# Fitting an antibody to an Lrp/AsnC ligand-binding domain

A tyrosine stands out on one helix of the target, followed directly by an aspartate, an arginine and a glutamate. It offers an aromatic ring beside a run of charges. The target is an Lrp/AsnC ligand binding domain-containing protein from a Paracoccaceae bacterium, and the binder is an antibody Fv. Nothing here is measured: every structure and outcome is computed.

Target sequence: MHCVFVQFRCTPGRTYEVATAIYDREIVSELFSTSGEWDLIAKVYVPDGADIGHYLSENLFDVPGISRTLTTMTFKAF

Starting binder: VH: QVQLQQSRAELARPGASVKMSCKASGYTSNNSNIQWVKQRPGQALEWIGYILIEFGVTKNNQKFKDKATLTADKSSSTAYMQLSSLTSDDSAVYYCARNNPPGSYWGQGTTLTVSS VL: DIVLTQSPAILSVTPGDSVSLSCRASQSVRNYFHWYQQRSHESPRLLITYAAYSMSGIPSRFSGNGSGTDFTLNINSVETEDFGMYFCQQTLNGIATFGGGTKLEIK

Computed backbone of the complex, before any changes:
């Protein structure tokens, strides 16, 4: 599996609703609320051989209340 | 390593209630989705429902809506299932599970025997 | 209610055979579909998630395919540790159901 980080901007007032729906999908390892321009950050494991963008769009980004996402690819864990 | 440790086997009479537990240990997070599954001897798996430990939010199979009550104690990372108004049909092994990546973790099962 | 129908109920094979297990949903579950293995006296183990993606540590002889209503689990060159029960599961809209199971047994 390949690890990526996804940040979410949520519709105002819907952040906890979105967080619950994201957990319901069972593809997120860890999820945190954050300050600043983003509302949530998730640690997501993508299966080897999957198109990362397609996998996330089909299984994560269709959660109602997400207005923006930023996916950060990783190369090496220290 | 993540482990789910379930409470010991239960013996109960018809009409009683029992409460069984599922404690998460190892790499732990109160943001776990804990699912509960019933399996009668030699039969298929039945999904009961889940609980998000951090939020106390539940979803239940309609079949078990009046039978099973899911709760959690996030300070101890423990999920609970209470079964009420027991009948012989409730005799089964009950599993808890966490399917959040990168893995899938199942408890060892709690056997419930309901006998008069 | 979404009903999952597994076939066959029992599949008798010799180690080294390749087999396919079928599961059909009463309505589309998109790719919210999963395969579990349960060996005798063990807890279930998740093999394949979202129809086609192998969980970490699952042998490459296991593969899944399908979408919508028709799903298949393939086991290439069955090994002795593969005998046991196989269950399909759907999780569309956060409400899960399991299929009735296929028993994979030695011929």
């Amino acid at each position: 599996m390949h690890c990526v980080f996804v940040q979410f901007r949520c519709t105002p007032g819907r952040t906890y609703e979105v967080a619950t729906a994201i957990y319901d999908r069972e593809i997120v390892s860890e999820l945190f609320s954050t300050s600043g321009e983003w509302d949530l950050i998730a640690k997501v494991y993508v299966p080897d051989g999957a198109d990362i963008g397609h996998y996330l769009s089909e299984n994560l980004f269709d959660v109602p209340g997400i207005s923006r996402t930023l996916t950060t690819m990783t190369f090496k864990a220290f | 390593q993540v482990q789910l440790q379930q409470s010991r086997a239960e013996l109960a009479r018809p009409g009683a209630s029992v409460k069984m537990s599922c404690k998460a240990s190892g790499y732990t997070s109160n943001n776990s989705n804990i699912q509960w599954v019933k399996q009668r001897p030699g039969q298929a798996l039945e999904w009961i429902g889940y609980i998000l430990i951090e939020f106390g939010v539940t979803k239940n199979n309609q079949k078990f809506k009046d039978k099973a009550t899911l709760t959690a104690d996030k300070s101890s990372s423990t999920a609970y299932m209470q079964l009420s108004s027991l009948t012989s049909d409730d005799s089964a092994v009950y599993y808890c599970a966490r399917n959040n990546p990168p893995g899938s973790y199942w408890g060892q099962g709690t056997t419930l025997t309901v006998s008069s | 209610d979404i009903v999952l129908t597994q076939s066959p109920a029992i599949l008798s094979v010799t180690p080294g055979d390749s087999v396919s297990l079928s599961c059909r949903a009463s309505q589309s579950v998109r790719n919210y579909f999963h395969w579990y293995q349960q060996r005798s006296h063990e807890s279930p183990r998740l093999l394949i998630t979202y129809a086609a993606y192998s969980m970490s540590g699952i042998p490459s002889r296991f593969s899944g395919n399908g979408s919508g209503t028709d799903f298949t689990l393939n086991i290439n060159s069955v090994e002795t540790e593969d005998f046991g029960m196989y269950f399909c599961q759907q999780t569309l809209n956060g409400i899960a159901t399991f299929g009735g199971g296929t028993k994979l047994e030695i011929k």

H: and L: mark the antibody's heavy and light chains, each numbered sequentially, and unprefixed residues belong to the target. Each round is compared with the parent sequence, the best design so far, which changes only where stated.

## The Tyr23 helix and its neighbouring strand

Round 1. H:Asn31, in CDR-H1, hydrogen-bonds to Tyr23 and rests against it. What is the binding consequence of glutamine in its place?

Prediction: Enhanced binding, and this becomes the parent sequence. Glutamine keeps hold of Tyr23, lies against Glu30 and hydrogen-bonds to the Leu31 backbone. Its extra length may help bridge helix and strand in this setting, though contacts also shift elsewhere.

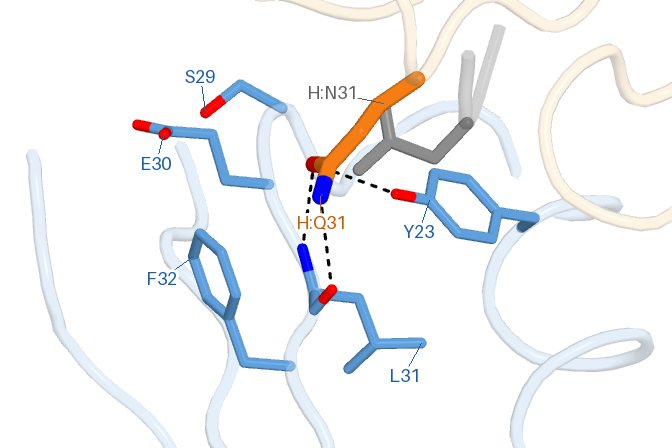
Glutamine (orange) in place of H:Asn31 (gray), with target residues in blue, including Tyr23, Glu30 and Leu31. The close-ups each come from a single predicted structure, whose polar contacts are dashed; the description keeps to bonds found in a majority of the models.

Round 2. H:Tyr50 hydrogen-bonds to Asp24 and lies against it, while L:Tyr50 bonds to the Arg25 backbone and covers Ile27 and Asn59. With phenylalanine in place of H:Tyr50 and valine in place of L:Tyr50, would binding remain the same?

Prediction: No, it would decrease. Phenylalanine contacts Thr20 and Asp24 but has no hydroxyl to donate, and valine hardly reaches the target. Either loss could be responsible.

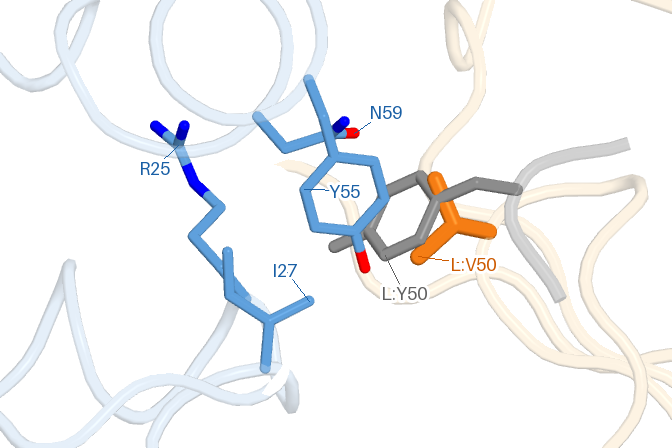
Valine in place of L:Tyr50, with Arg25, Ile27, Tyr55 and Asn59.

Round 3. H:Arg98, at the base of CDR-H3, only grazes Ser29. Is binding tighter, looser or the same with glutamate in its place?

Prediction: Much looser, and the complex cannot be modelled reliably. So faint a contact does not explain this. Arginine may instead support the loop's shape.

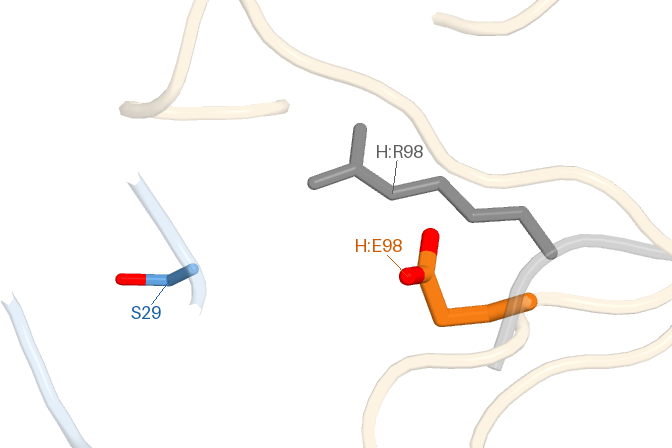
Glutamate in place of H:Arg98, with Ser29.

Round 4. H:Leu52, in CDR-H2, lies against Thr20 and Tyr23, and H:Pro102, in CDR-H3, against Tyr45. Should glycine in place of H:Leu52, together with aspartate in place of H:Pro102, bind worse than the parent sequence?

Prediction: Yes, far worse, with no dependable binding geometry. Both replacements remove nonpolar surface and may loosen their loops, but their effects cannot be separated.

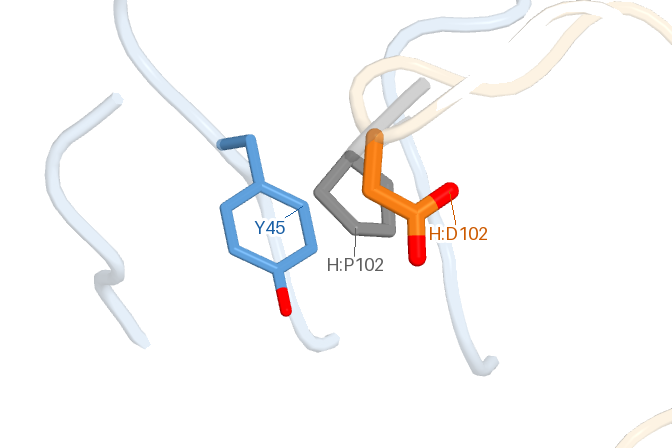
Aspartate in place of H:Pro102, with Tyr45.

Round 5. Is aspartate alone in place of H:Leu52, the neighbour of Thr20 and Tyr23, an improvement?

Prediction: No, a regression. Aspartate still meets Tyr23 but brings negative charge close to Asp24, and the salt bridge from H:Lys59 to Asp24 disappears. Repulsion is a likely cause.

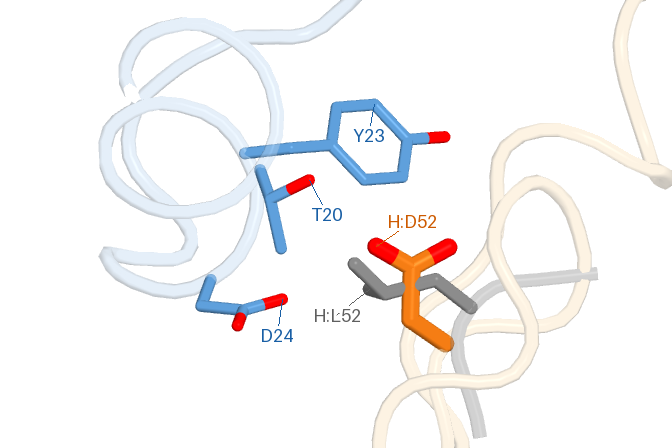
Aspartate in place of H:Leu52, with Thr20, Tyr23 and Asp24.

## The rim of the interface

Round 6. L:Arg30, in CDR-L1, forms a salt bridge with Asp62. Does lysine in its place favour binding or disfavour it?

Prediction: Neither, it seems. Lysine keeps the charge but makes no lasting contact with the target, which suggests that this bridge contributes little.

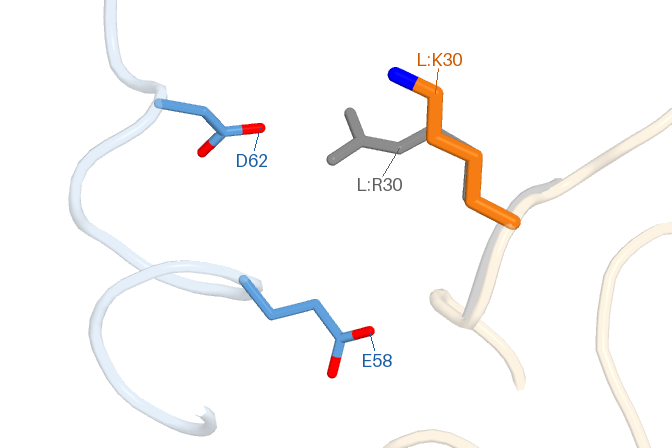
Lysine in place of L:Arg30, with Glu58 and Asp62.

Round 7. L:Tyr53, in CDR-L2, sits against Pro47, Ala50 and Tyr55. What does phenylalanine in its place do to binding?

Prediction: Binding is essentially unaltered. The ring covers the same residues, so the hydroxyl appears dispensable on this largely nonpolar patch.

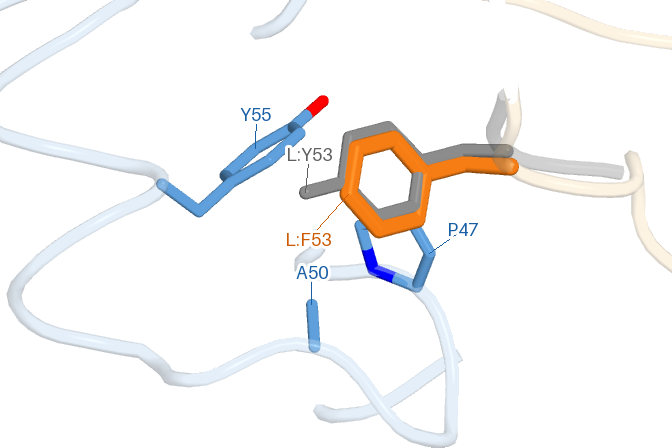
Phenylalanine in place of L:Tyr53, with Pro47, Ala50 and Tyr55.

Round 8. H:Tyr27, in CDR-H1, touches Glu30 and hydrogen-bonds to it. If histidine in its place were the only difference, would binding remain the same?

Prediction: Yes, about the same. Histidine only brushes Glu30, while L:Arg30 gains a hydrogen bond to the Glu58 backbone. The tyrosine's contact may be minor, or offset elsewhere.

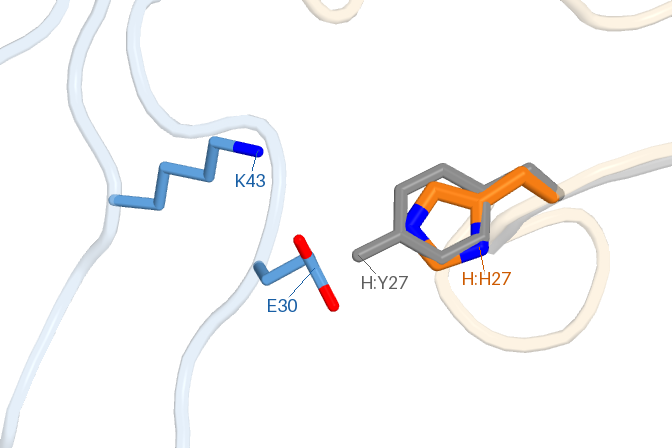
Histidine in place of H:Tyr27, with Glu30 and Lys43.

Round 9. What is the verdict on valine in place of L:Tyr53, whose ring spans Pro47, Ala50 and Tyr55: tighter, looser or the same?

Prediction: Looser. Valine retains only Pro47, probably because it lacks the reach and broad face of a ring.

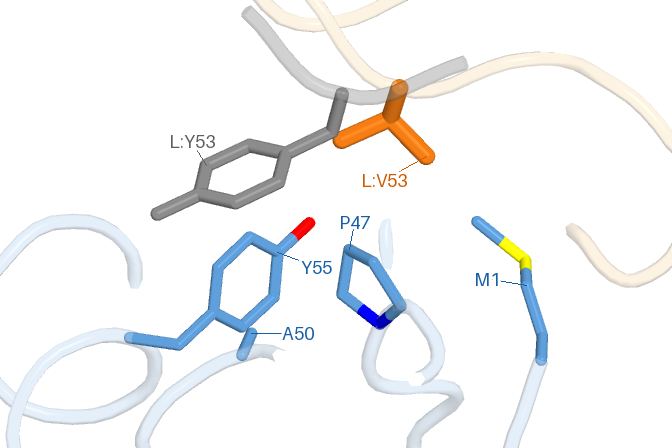
Valine in place of L:Tyr53, with Met1, Pro47, Ala50 and Tyr55.

## The centre of the site and the Pro47 patch

Round 10. H:Asn33, in CDR-H1, makes only glancing contact with Tyr23, Asp24 and Glu26. Should leucine in its place bind worse than the parent sequence?

Prediction: No, it should bind far better, and it becomes the parent sequence. Leucine settles against Tyr23, and H:Asn100 now meets Glu26, although H:Leu52 loses Thr20. A nonpolar side chain probably suits the aromatic ring better than an amide with no firm hydrogen bond to the target.

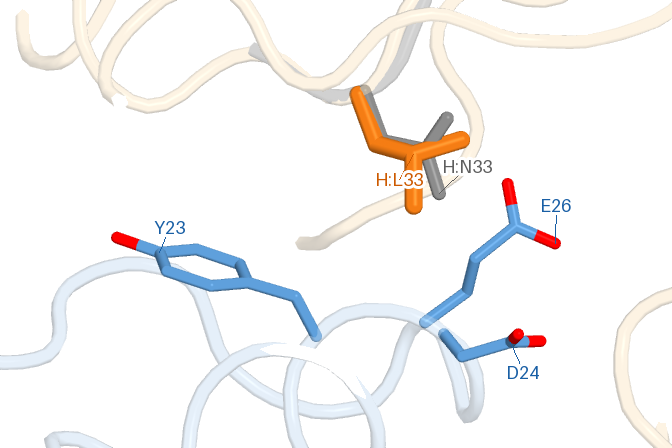
Leucine in place of H:Asn33, with Tyr23, Asp24 and Glu26.

Round 11. Does valine in place of H:Arg98, which just skims Ser29, improve binding?

Prediction: No, a large regression. Valine has no persistent target contact, and nearby H:Asn100 loses both Glu26 and its hydrogen bond to the Val28 backbone. This fits a role for arginine in positioning CDR-H3, and suggests that glutamate's negative charge is not the whole story in round 3.

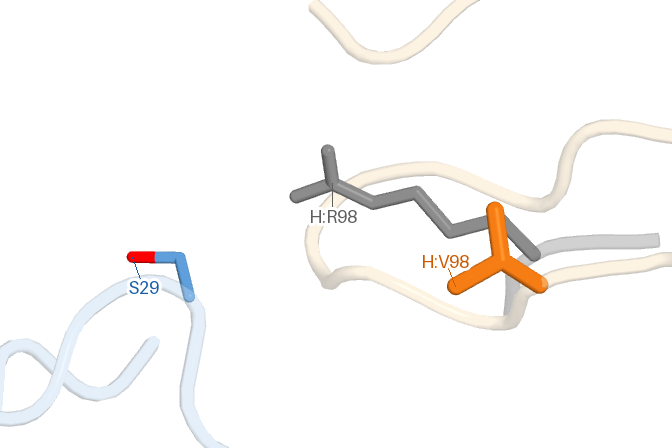
Valine in place of H:Arg98, with Ser29.

Round 12. Does isoleucine in place of L:Tyr53, over Pro47, Ala50 and Tyr55, favour binding or disfavour it?

Prediction: It disfavours it. Isoleucine reaches Pro47 and Tyr55 but misses Ala50. Taken with phenylalanine and valine, this suggests that the patch prefers a flat ring to a branched side chain.

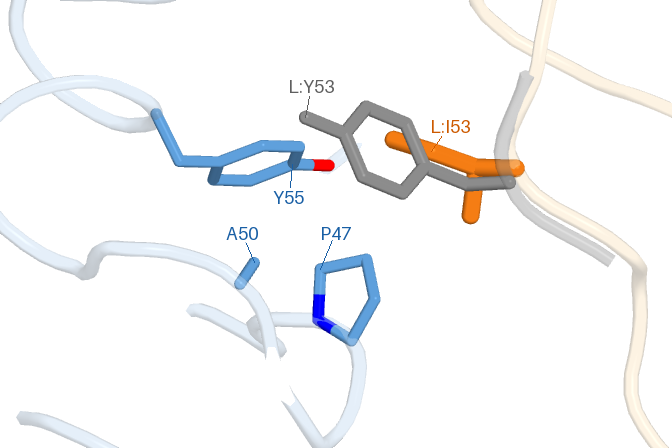
Isoleucine in place of L:Tyr53, with Pro47, Ala50 and Tyr55.

Round 13. What is the binding consequence of proline in place of H:Arg98, with its faint contact to Ser29?

Prediction: Greatly reduced binding, with no trustworthy model of the complex. Proline restricts the backbone, but glutamate and valine fare badly too, so losing arginine itself is the likelier common cause.

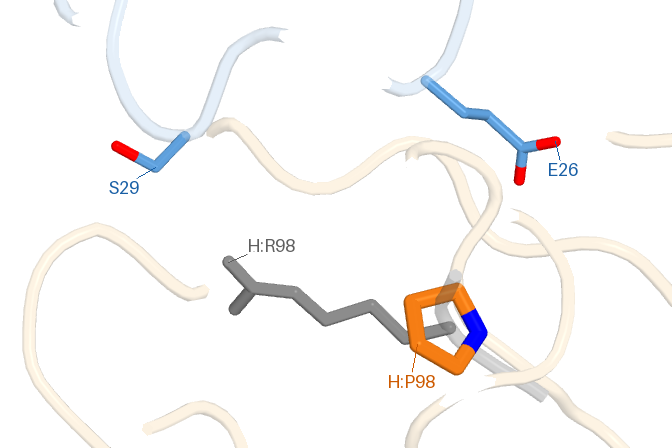
Proline in place of H:Arg98, laid onto the earlier design's pose, with Glu26 and Ser29.

## Tyr23, Asp24 and Arg25

Round 14. H:Phe55, in CDR-H2, rests on Tyr23, while L:Tyr32, in CDR-L1, lies along Arg25 and hydrogen-bonds to it. With tyrosine in place of H:Phe55 and phenylalanine in place of L:Tyr32, would binding remain the same?

Prediction: No, it would increase, and both replacements enter the parent sequence. H:Tyr55 only brushes Tyr23 and Leu31, L:Phe32 stays against Arg25 without the hydrogen bond, and H:Leu33 gains contact with Asp24. These contacts do not clearly explain the gain, and neither replacement can be credited alone.

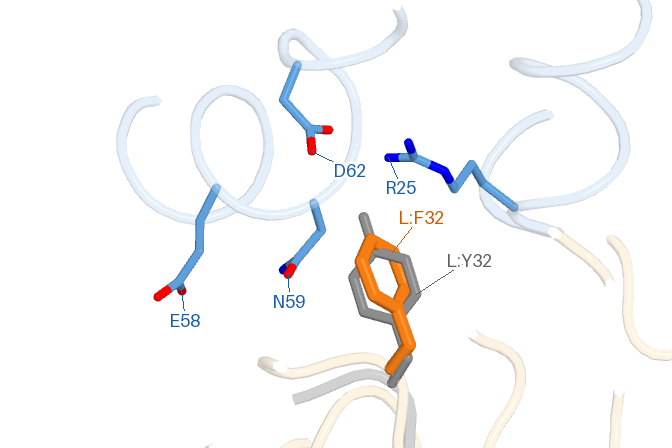
Phenylalanine in place of L:Tyr32, with Arg25, Glu58, Asn59 and Asp62.

Round 15. H:Tyr50, in CDR-H2, presses against Asp24 and hydrogen-bonds to it. Is binding tighter, looser or the same with valine in its place?

Prediction: Much looser. Valine makes no stable target contact, H:Leu33 loses Asp24, and H:Gln35 loses its hydrogen bond to Glu26. Removing both ring and hydroxyl seems to unsettle the surrounding interface.

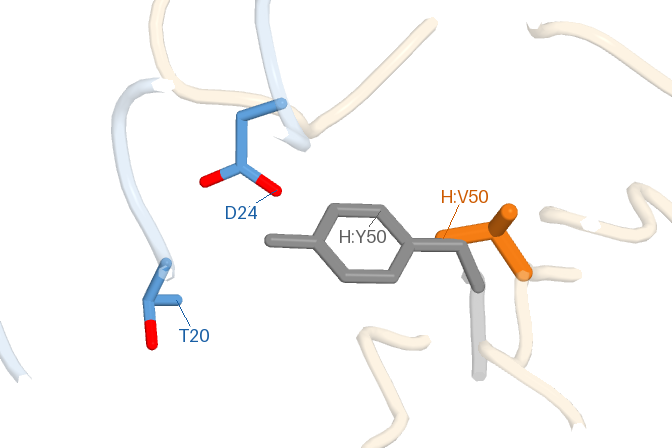
Valine in place of H:Tyr50, with Thr20 and Asp24.

Round 16. H:Gln31 now hydrogen-bonds to Tyr23 and lies against Glu30. Should the original asparagine in its place bind worse than the parent sequence?

Prediction: No, about the same, and glutamine stays. Asparagine rests on Tyr23, while H:Ser29 picks up Glu30 and H:Asn100 bonds to the Tyr23 backbone. Glutamine's earlier advantage apparently depends on its surroundings.

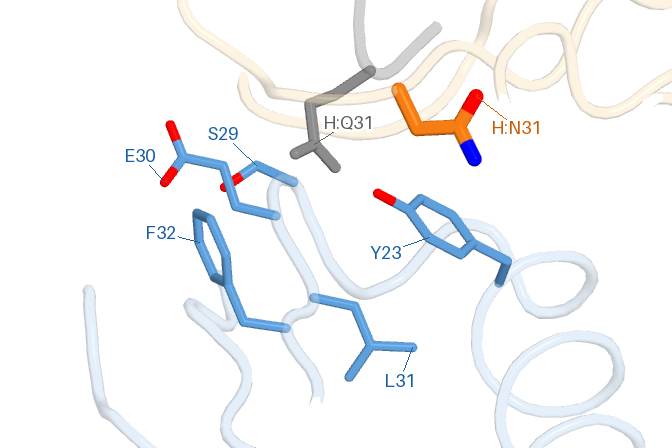
Asparagine in place of H:Gln31, with Tyr23, Glu30 and Leu31.

Round 17. H:Tyr50 bonds to Asp24, and L:Tyr50 bonds to the Arg25 backbone while covering Ile27 and Asn59. Is phenylalanine in place of H:Tyr50, together with aspartate in place of L:Tyr50, an improvement?

Prediction: No, a large regression, with no reliable placement on the target. Both hydroxyls are gone, and a carboxylate beside nonpolar Ile27 could be costly. The outcome is worse than in round 2, but the parent sequences differ too, so aspartate cannot be singled out.

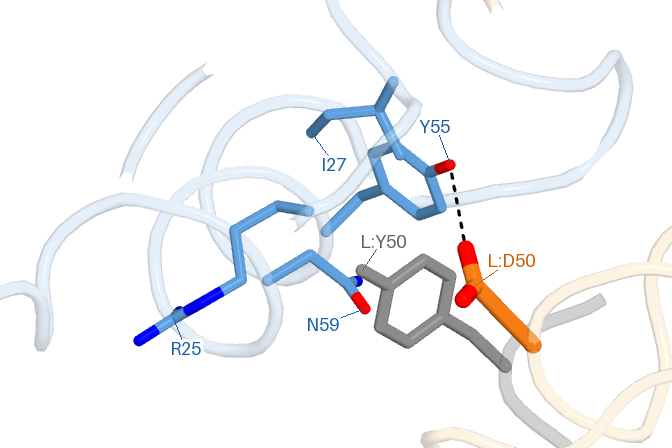
Aspartate in place of L:Tyr50, with Arg25, Ile27, Tyr55 and Asn59.

## The whole interface

The best design comes from round 14 and carries H:Gln31, H:Leu33, H:Tyr55 and L:Phe32. It is predicted to bind far better than the starting antibody, with a confidently modelled interface.

Final binder: VH: QVQLQQSRAELARPGASVKMSCKASGYTSNQSLIQWVKQRPGQALEWIGYILIEYGVTKNNQKFKDKATLTADKSSSTAYMQLSSLTSDDSAVYYCARNNPPGSYWGQGTTLTVSS VL: DIVLTQSPAILSVTPGDSVSLSCRASQSVRNFFHWYQQRSHESPRLLITYAAYSMSGIPSRFSGNGSGTDFTLNINSVETEDFGMYFCQQTLNGIATFGGGTKLEIK

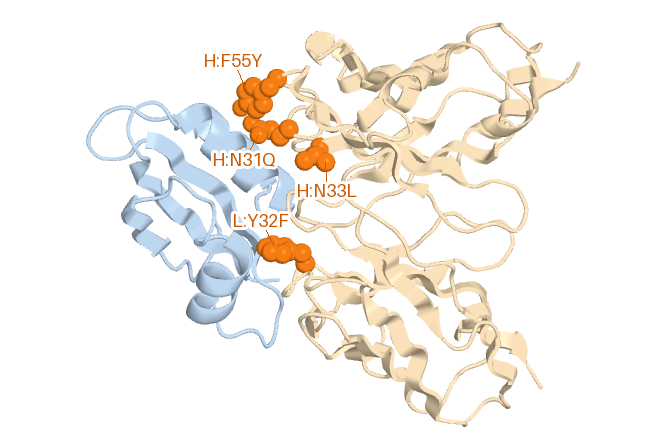
The final complex, with the target pale blue, the binder pale orange and side chains that differ from the start as orange spheres.

What does this target want from a binder? The predictions favour nonpolar side chains against Tyr23, above all H:Leu33, with H:Leu52 alongside. At Asp24 they favour H:Tyr50, with H:Lys59 supplying a salt bridge. They favour an aromatic ring at L:53 and keeping H:Arg98, despite its slight contact. L:Tyr50 and H:Pro102 look worth retaining, and H:Tyr55 with L:Phe32 worth adopting, though each is tested only in a pair.

The predictions tolerate histidine at H:27, lysine at L:30 and, in the final setting, either amide at H:31. They disfavour negative charge beside Asp24, branched side chains in place of the rings at H:50 and L:53, and every replacement tried for H:Arg98.